# Substitutions in a minibinder against ribosomal protein uL22

A phenylalanine at the end of a helix is the most distinctive residue of this site on bacterial uL22, a protein of the large ribosomal subunit. A 75-residue minibinder meets the site with two helices. All structures and binding effects described here are computed predictions, not laboratory measurements.

Target sequence: MQAKAEGRYIRISPRKTKQVIDMIRGKAVEEALNLLHFCPKAPSVPVEKVIRSAVANLLDQEGGAKVNTEDLIIKDVRVNQGPTLKRFRPRAMGRAAPIRKRSSHITVVVGEEE

Starting binder: SEVRRLQAELARLTQQILAQMQREMHAQFAAFDATGGSSDGSEAENYAKVVEIYDGHAARVRALRREYRRRMRQQ

Backbone model:
């Protein structure tokens, strides 16, 4: 049994987010949550939130309430580049420059070990 | 009785291990940040060291839980 969750439009760069998700790939869910809890890096918060959402989705599935969450692992975790918001301000103001805000989409799949 | 004593002892020892783990992980990140290091290679190495710290203490907690479960079954 497995379930997926996504976090979209996370205002943290894909590069920084990838560093954090690489720590938890393939770990038991309980271990990943503990590691992220003690990790002081900014992406840890949204990554932890997406993991918890995936677990909740699994428990909401038919038969999911009988699954022991201690038996769950991170089956897959990925980050993809989200939209980059680019604003253009009129040159007449003399100080205009494009503002770029990178974002990330995080995908987590949790499930029982096969 | 003896089961409650063992449960309390397990909880206390687990908390000590996790507190030590937290201090070591934060010290590793703080030391890396203090160097100003930011090359992709050195960041990956720093994260690998943090994972090693976590994995080592997690194994200690698992072993402790196994030992205390064994003792409680004998009661």
């Amino acid at each position: 049994m497995q379930a997926k969750a996504e976090g979209r439009y996370i205002r943290i760069s894909p590069r920084k987010t990838k560093q954090v998700i690489d720590m938890i790939r393939g770990k038991a869910v309980e271990e990943a949550l503990n590691l992220l809890h003690f990790c002081p890096k900014a992406p840890s918060v949204p990554v932890e939130k997406v993991i918890r959402s995936a677990v909740a989705n699994l428990l909401d599935q038919e038969g999911g309430a009988k699954v022991n969450t201690e038996d769950l692992i991170i089956k897959d975790v990925r980050v993809n580049q989200g939209p980059t918001l680019k604003r253009f301000r009129p040159r007449a103001m003399g100080r205009a420059a494009p503002i770029r805000k990178r974002s990330s989409h995080i995908t987590v799949v949790v499930g029982e070990e096969e | 009785s003896e089961v409650r004593r063992l449960q309390a002892e397990l909880a206390r020892l687990t908390q000590q291990i996790l507190a030590q783990m937290q201090r070591e992980m934060h010290a590793q990140f703080a030391a890396f940040d203090a160097t100003g290091g930011s090359s992709d290679g050195s960041e990956a190495e720093n994260y690998a060291k943090v994972v090693e710290i976590y994995d080592g203490h997690a194994a200690r907690v698992r072993a402790l839980r196994r030992e205390y479960r064994r003792r409680m079954r004998q009661q």

Binder helix 1 covers target Phe38 and the following loop, Cys39 to Lys41. Helix 2 lies along the target's helical surface from Arg15 to Leu35. Each variant is built on the running best, initially the starting binder, and compared with it.

## The target loop and helical surface

Phe29→Asn + Asp33→Val + Tyr47→Gln greatly weakens predicted affinity. In the starting binder, Phe29 rests against target Cys39, Pro40 and Lys41, Asp33 pairs with that lysine, and Tyr47 covers target Gln19, Val20 and Met23. The variant cannot be placed reliably. Losing two aromatic rings is a plausible cause, but the substitutions are not tested separately.

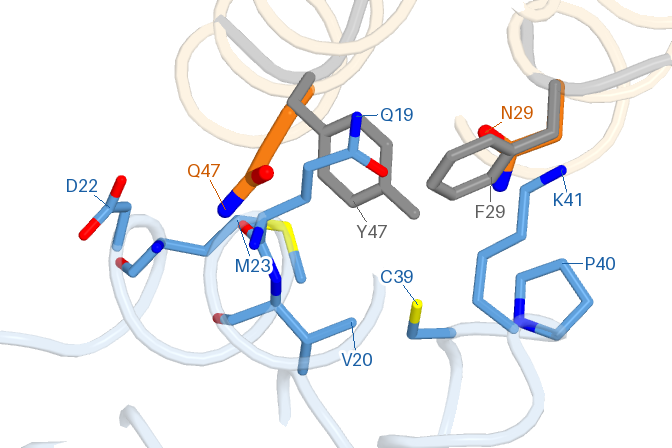
Tyr47→Gln and Phe29→Asn overlaid on the earlier pose near target Gln19, Met23 and Pro40, with old side chains gray, new ones orange and target residues blue. Here and below, any dashes link polar atoms that lie close in one sampled model; the discussion ignores those that don't recur across predictions.

For modelled binding, Tyr54→Arg is strongly detrimental. Binder Tyr54 lies against target Glu31, Asn34 and Leu35 and forms a hydrogen bond to the Glu31 backbone. Arginine yields no dependable complex, suggesting that a flexible, charged chain cannot replace the ring, even beside a glutamate.

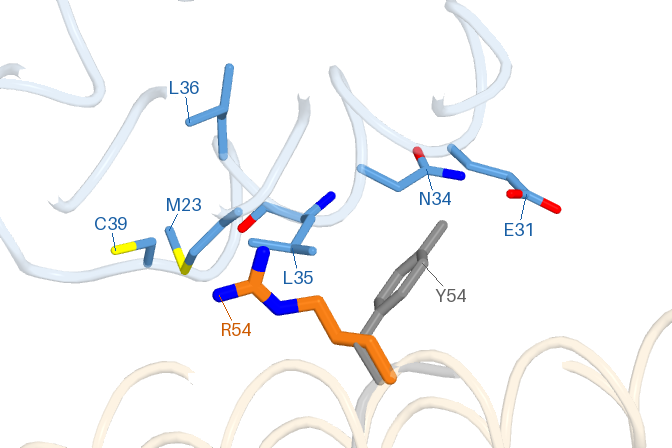
Tyr54→Arg overlaid on the earlier pose near target Glu31, Asn34 and Leu35.

Calculations indicate that Tyr54→Phe strongly favors complex formation. The hydrogen bond disappears, but the ring keeps its neighbors and also reaches target Lys27. Binder Leu18, Met25 and His26 gain contacts with target Phe38, Cys39 and Pro40, respectively, while binder Asp40 and Tyr47 lose target Arg15 and Val20. The hydroxyl may have cost more in desolvation or fit than its bond returned. This variant becomes the running best.

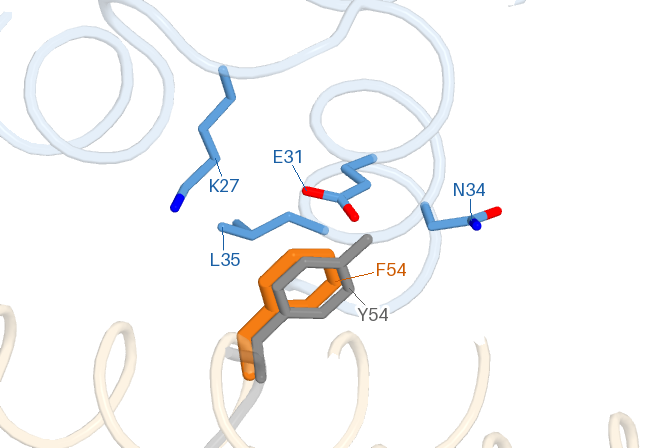
Tyr54→Phe beside target Lys27, Glu31, Asn34 and Leu35.

The predicted effect of Leu18→Phe + Glu43→Gly + Asp55→Gly is a large drop in affinity. Beforehand, binder Leu18 touches target Phe38, Glu43 bonds with target Arg15 and Gln19, and Asp55 pairs with target Lys27. No reliable pose remains. The glycines remove charged groups and may loosen helix 2, although crowding by the new ring could also contribute.

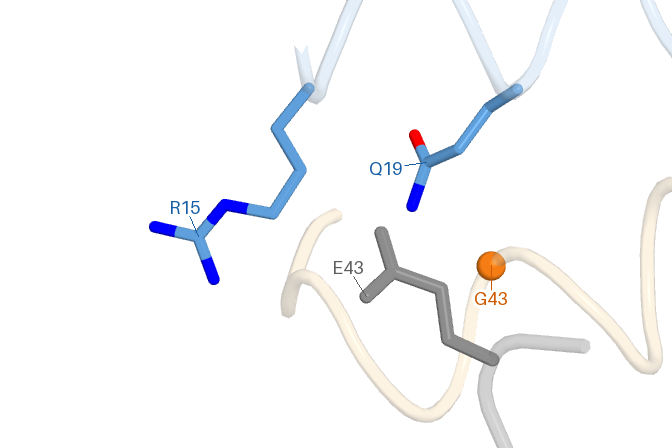
Glu43→Gly beside target Arg15 and Gln19.

## Helix 1 around target Phe38

Gln22→Lys leaves predicted affinity about as it is. Both side chains lie against target Phe38, probably through their methylene groups, so the polar tip seems to matter little. Binder Asp40 regains its salt bridge to target Arg15, but the substitution is not kept.

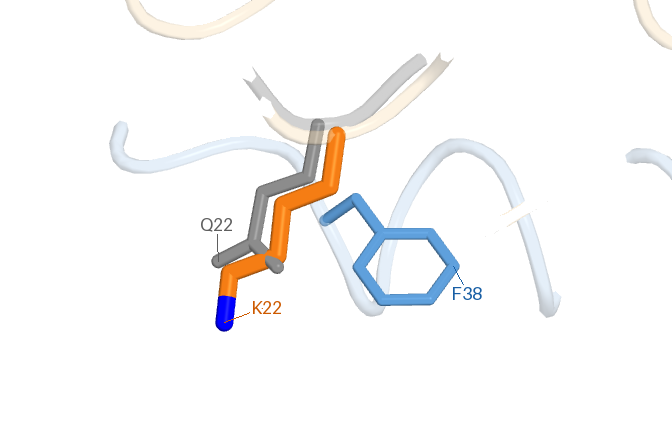
Gln22→Lys beside target Phe38.

For computed binding, Met25→Val + Gly37→Leu + Gly41→Glu is beneficial, and all three are carried forward. Binder Met25 spans target Leu35, Phe38 and Cys39, whereas valine only grazes Phe38 and Pro40. Binder positions 37 and 41 make no lasting target contact before or after.

Elsewhere, binder Asp40 pairs with target Arg15 and Ala58 meets target Glu31, while binder Leu18 and Asp33 lose target Phe38 and Lys41. These contacts do not clearly explain the gain. Replacing the glycines might stiffen the binder's loop and the start of helix 2, but no single substitution can be credited.

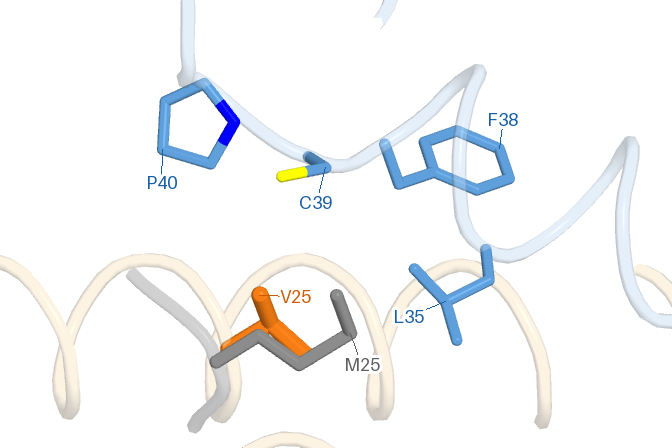
Met25→Val beside target Leu35, Phe38, Cys39 and Pro40.

In the calculations, Leu18→Gln + His26→Tyr + Phe29→Val strongly disfavors complex formation. In the running best, Leu18 touches target Asn34, His26 bonds to the backbone of target Phe38 and touches Pro40, and Phe29 covers the target loop. The variant finds no convincing placement. Valine probably covers less of that loop, though its share of the loss is unresolved.

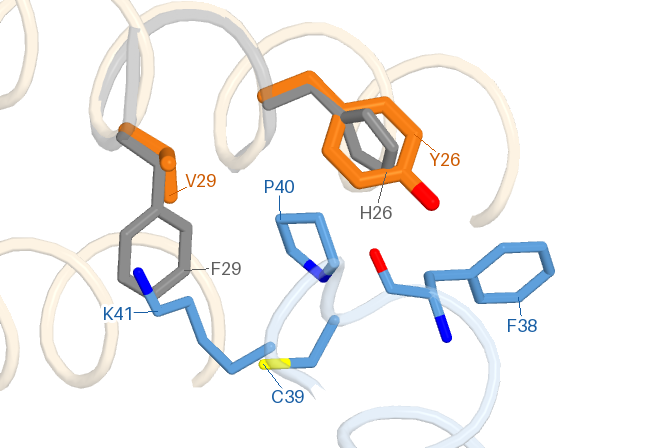
Phe29→Val and His26→Tyr overlaid on the earlier pose near target Phe38 through Lys41.

## The target helix from Glu31 to Phe38

Phe54→Ile sharply lowers this binder's expected affinity. Phenylalanine contacts target Lys27, Glu31, Asn34 and Leu35, while isoleucine leaves the binding mode uncertain. Hydrophobicity alone appears insufficient: a β-branched chain lacks the reach and flat face of the ring.

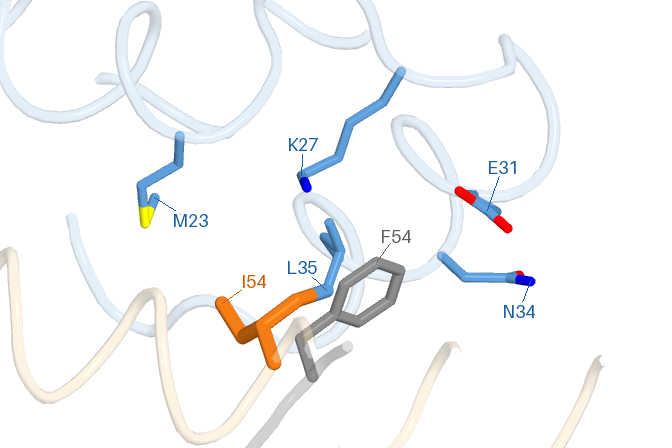
Phe54→Ile beside target Met23, Lys27, Glu31, Asn34 and Leu35.

Arg62→Ile weakens predicted affinity. Binder Arg62 forms a salt bridge with target Glu31, which isoleucine scarcely reaches. Binder Ala58 also loses that glutamate, although Tyr47 regains target Val20. This acidic part of the target seems to favor a long, positively charged partner.

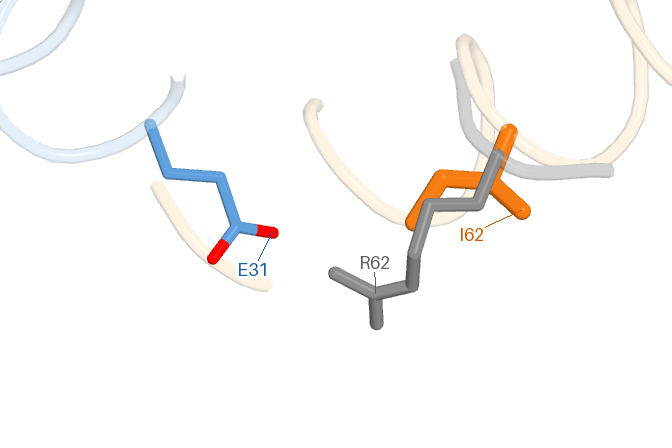
Arg62→Ile beside target Glu31.

For modelled binding, Met21→Ala is beneficial, and it enters the running best. Methionine lies against target Phe38, and alanine hardly touches it. However, binder Leu18, Val25 and Phe54 now all engage that ring, while His26 loses target Pro40. Removing a bulky side chain plausibly lets both helices settle around the target phenylalanine.

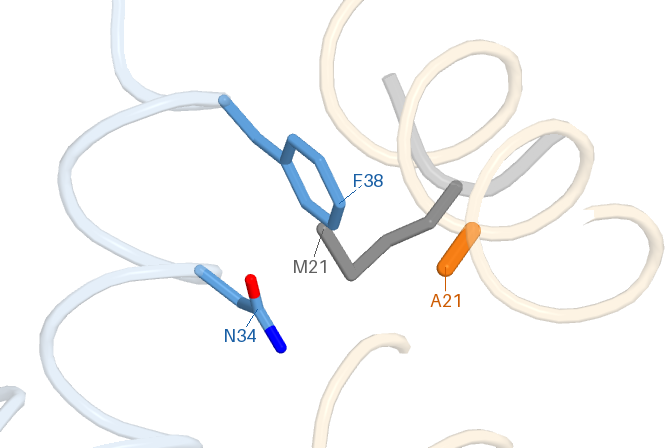
Met21→Ala beside target Asn34 and Phe38.

Calculations indicate that Phe29→Tyr + Glu43→Pro + Phe54→Asp strongly disfavors the complex. Beforehand, binder Phe29 covers the target loop, Glu43 bonds with target Arg15 and Gln19, and Phe54 contacts target Glu31, Asn34, Leu35 and Phe38. No trustworthy pose emerges. Aspartate would put a negative charge beside a glutamate and nonpolar groups, and proline could distort helix 2, but the effects cannot be separated.

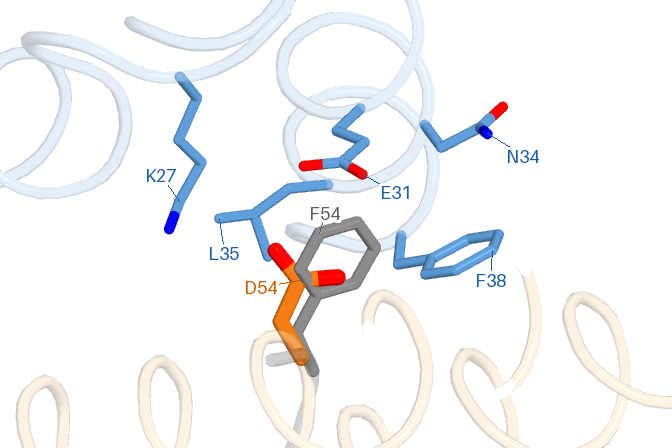
Phe54→Asp overlaid on the earlier pose near target Glu31, Asn34, Leu35 and Phe38.

The computed effect of Ala21→Asp + Glu43→Tyr + Phe54→Ile is much lower affinity. The substitutions put a charge near target Phe38, remove the carboxylate paired with target Arg15, and take away the ring over target Leu35. The new contacts cannot be assigned with confidence. Phe54→Ile may suffice to explain the loss, given its earlier effect alone.

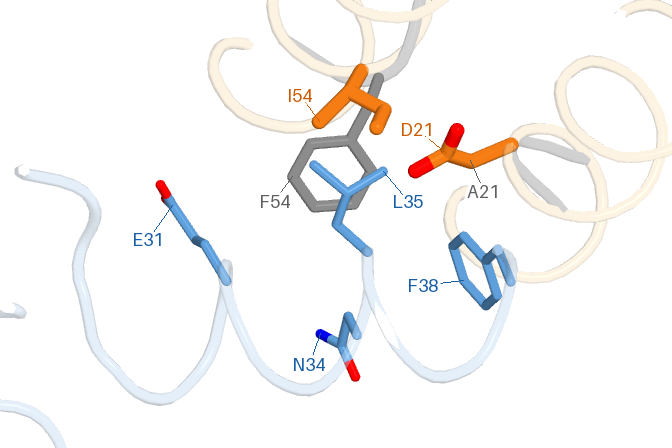
Phe54→Ile and Ala21→Asp overlaid on the earlier pose near target Glu31, Asn34, Leu35 and Phe38.

Val25→Met leaves predicted affinity essentially unchanged and is not kept. Methionine retains valine's contact with target Phe38 and adds Leu35, while binder His26 regains target Pro40. Either nonpolar side chain appears adequate. This hints that valine did not drive the earlier three-substitution gain, although binder position 21 has changed since then.

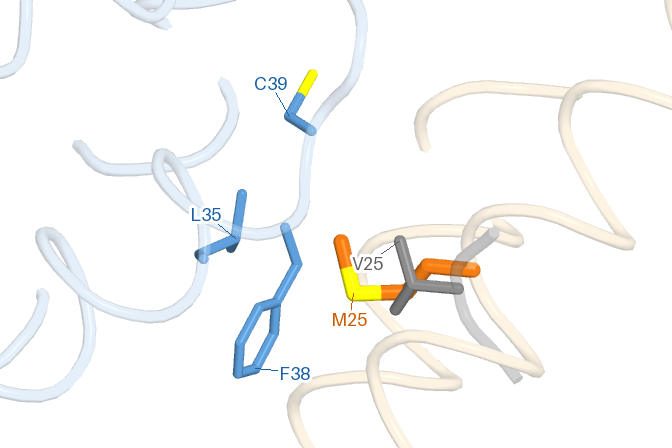
Val25→Met beside target Leu35, Phe38 and Cys39.

## Polar contacts and the target loop

For computed binding, Ala19→Arg + Ala31→Glu + Glu43→Leu is neutral, and the running best stands. Binder positions 19 and 31 have no persistent target contact in either form. Leu43 gives up glutamate's bonds to target Arg15 and Gln19 and merely brushes the latter, while binder Asp33 regains its salt bridge to target Lys41. The lost bonds may be worth little in competition with water, or the other changes may compensate.

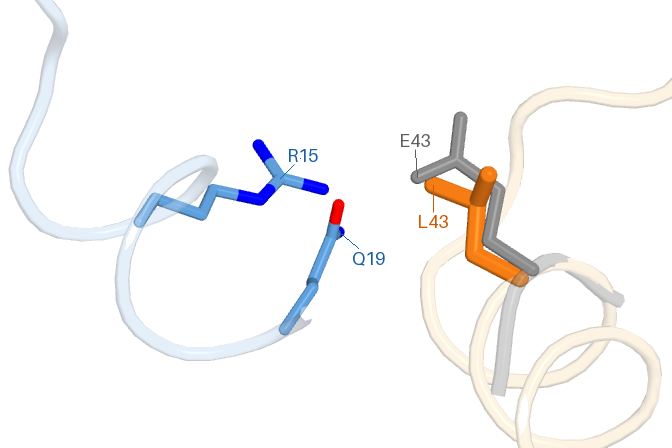
Glu43→Leu beside target Arg15 and Gln19.

In the calculations, Phe29→His disfavors complex formation. Phenylalanine spans target Cys39, Pro40 and Lys41, but histidine keeps only Cys39. Binder Leu18 loses target Phe38, and Glu43 loses its salt bridge to target Arg15, against which binder Asp40 now rests. The smaller, more polar ring seems a poorer cover for the loop.

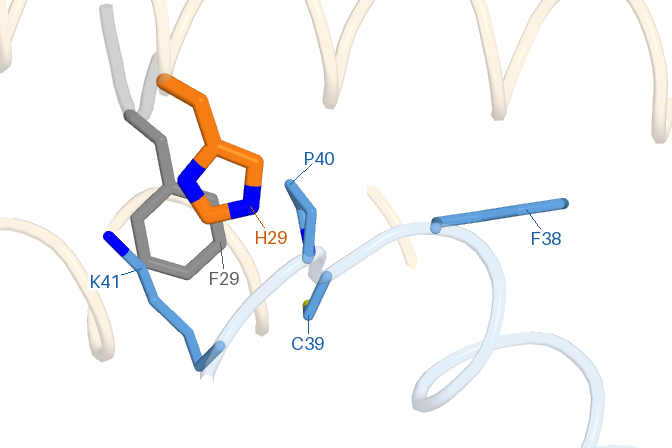
Phe29→His beside target Phe38 through Lys41.

Asp55→Pro greatly lowers this binder's expected affinity. Aspartate forms a salt bridge with target Lys27, whereas the proline variant has no reliable placement. Proline removes the charge and a backbone hydrogen-bond donor, so it may also disrupt helix 2 directly beside binder Phe54.

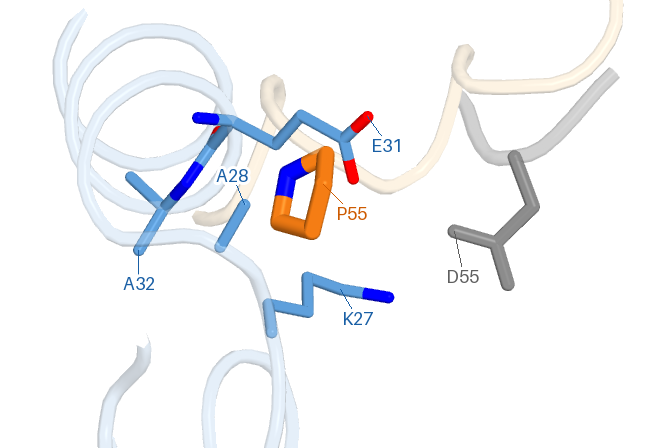
Asp55→Pro overlaid on the earlier pose near target Lys27 and Glu31.

His26→Asn leaves predicted affinity about the same and is not carried forward. Histidine forms a hydrogen bond to the backbone of target Phe38, whereas asparagine only skims that residue, and binder Leu18 loses contact with it too. The hydrogen bond therefore appears dispensable in this setting.

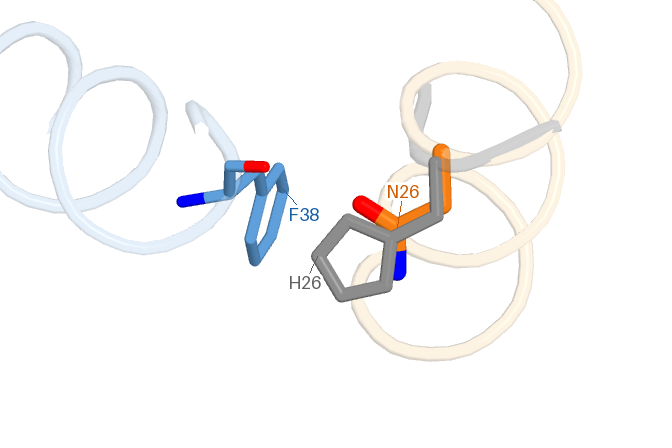
His26→Asn beside target Phe38.

For modelled binding, Phe29→Tyr is detrimental. Tyrosine keeps target Cys39 and Pro40, loses Lys41 and adds a hydrogen bond to the Pro40 backbone. The binder shifts: its Tyr47 gains target Val20, Cys39 and Lys41, but its Gln22, Val25 and His26 lose their interactions with target Phe38. Accommodating the hydroxyl apparently draws helix 1 away from more valuable contacts.

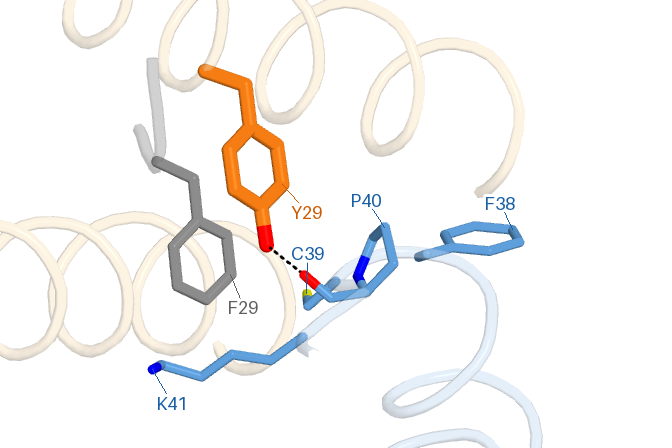
Phe29→Tyr beside target Phe38 through Lys41.

## The whole interface

The best design carries Met21→Ala + Met25→Val + Gly37→Leu + Gly41→Glu + Tyr54→Phe. Its predicted binding is far better than that of the starting binder, and its interface is modelled with confidence.

Final binder: SEVRRLQAELARLTQQILAQAQREVHAQFAAFDATGLSSDESEAENYAKVVEIFDGHAARVRALRREYRRRMRQQ

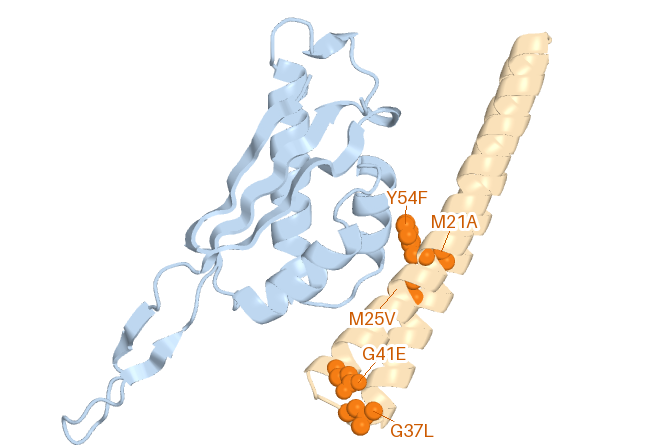
The final complex, with the target pale blue, the binder pale orange and side chains that differ from the start as orange spheres.

The predictions favor two phenylalanines on the binder: Phe54 against target Glu31, Asn34, Leu35 and Phe38, and Phe29 across the target loop. Around target Phe38, they favor a small residue at binder position 21, with Leu18, Gln22 and a nonpolar residue at 25 supplying the packing. Binder Tyr47 and Val51 cover target Met23, though neither is tested alone.

Among charged positions, binder Arg62 opposite target Glu31 has the clearest support. Binder Asp40, Asp55, Arg65 and Arg69 pair with target Arg15, Lys27, Glu30 and Glu70, respectively, but the value of each bridge is not isolated. The binder tolerates lysine at 22, methionine at 25, asparagine at 26 and, in combination, leucine at 43.

The predictions argue against tyrosine at binder positions 29 and 54 despite its hydrogen bond, against histidine at 29, and against charged or β-branched residues at 54. They also disfavor proline within helix 2 and, less certainly, glycine there.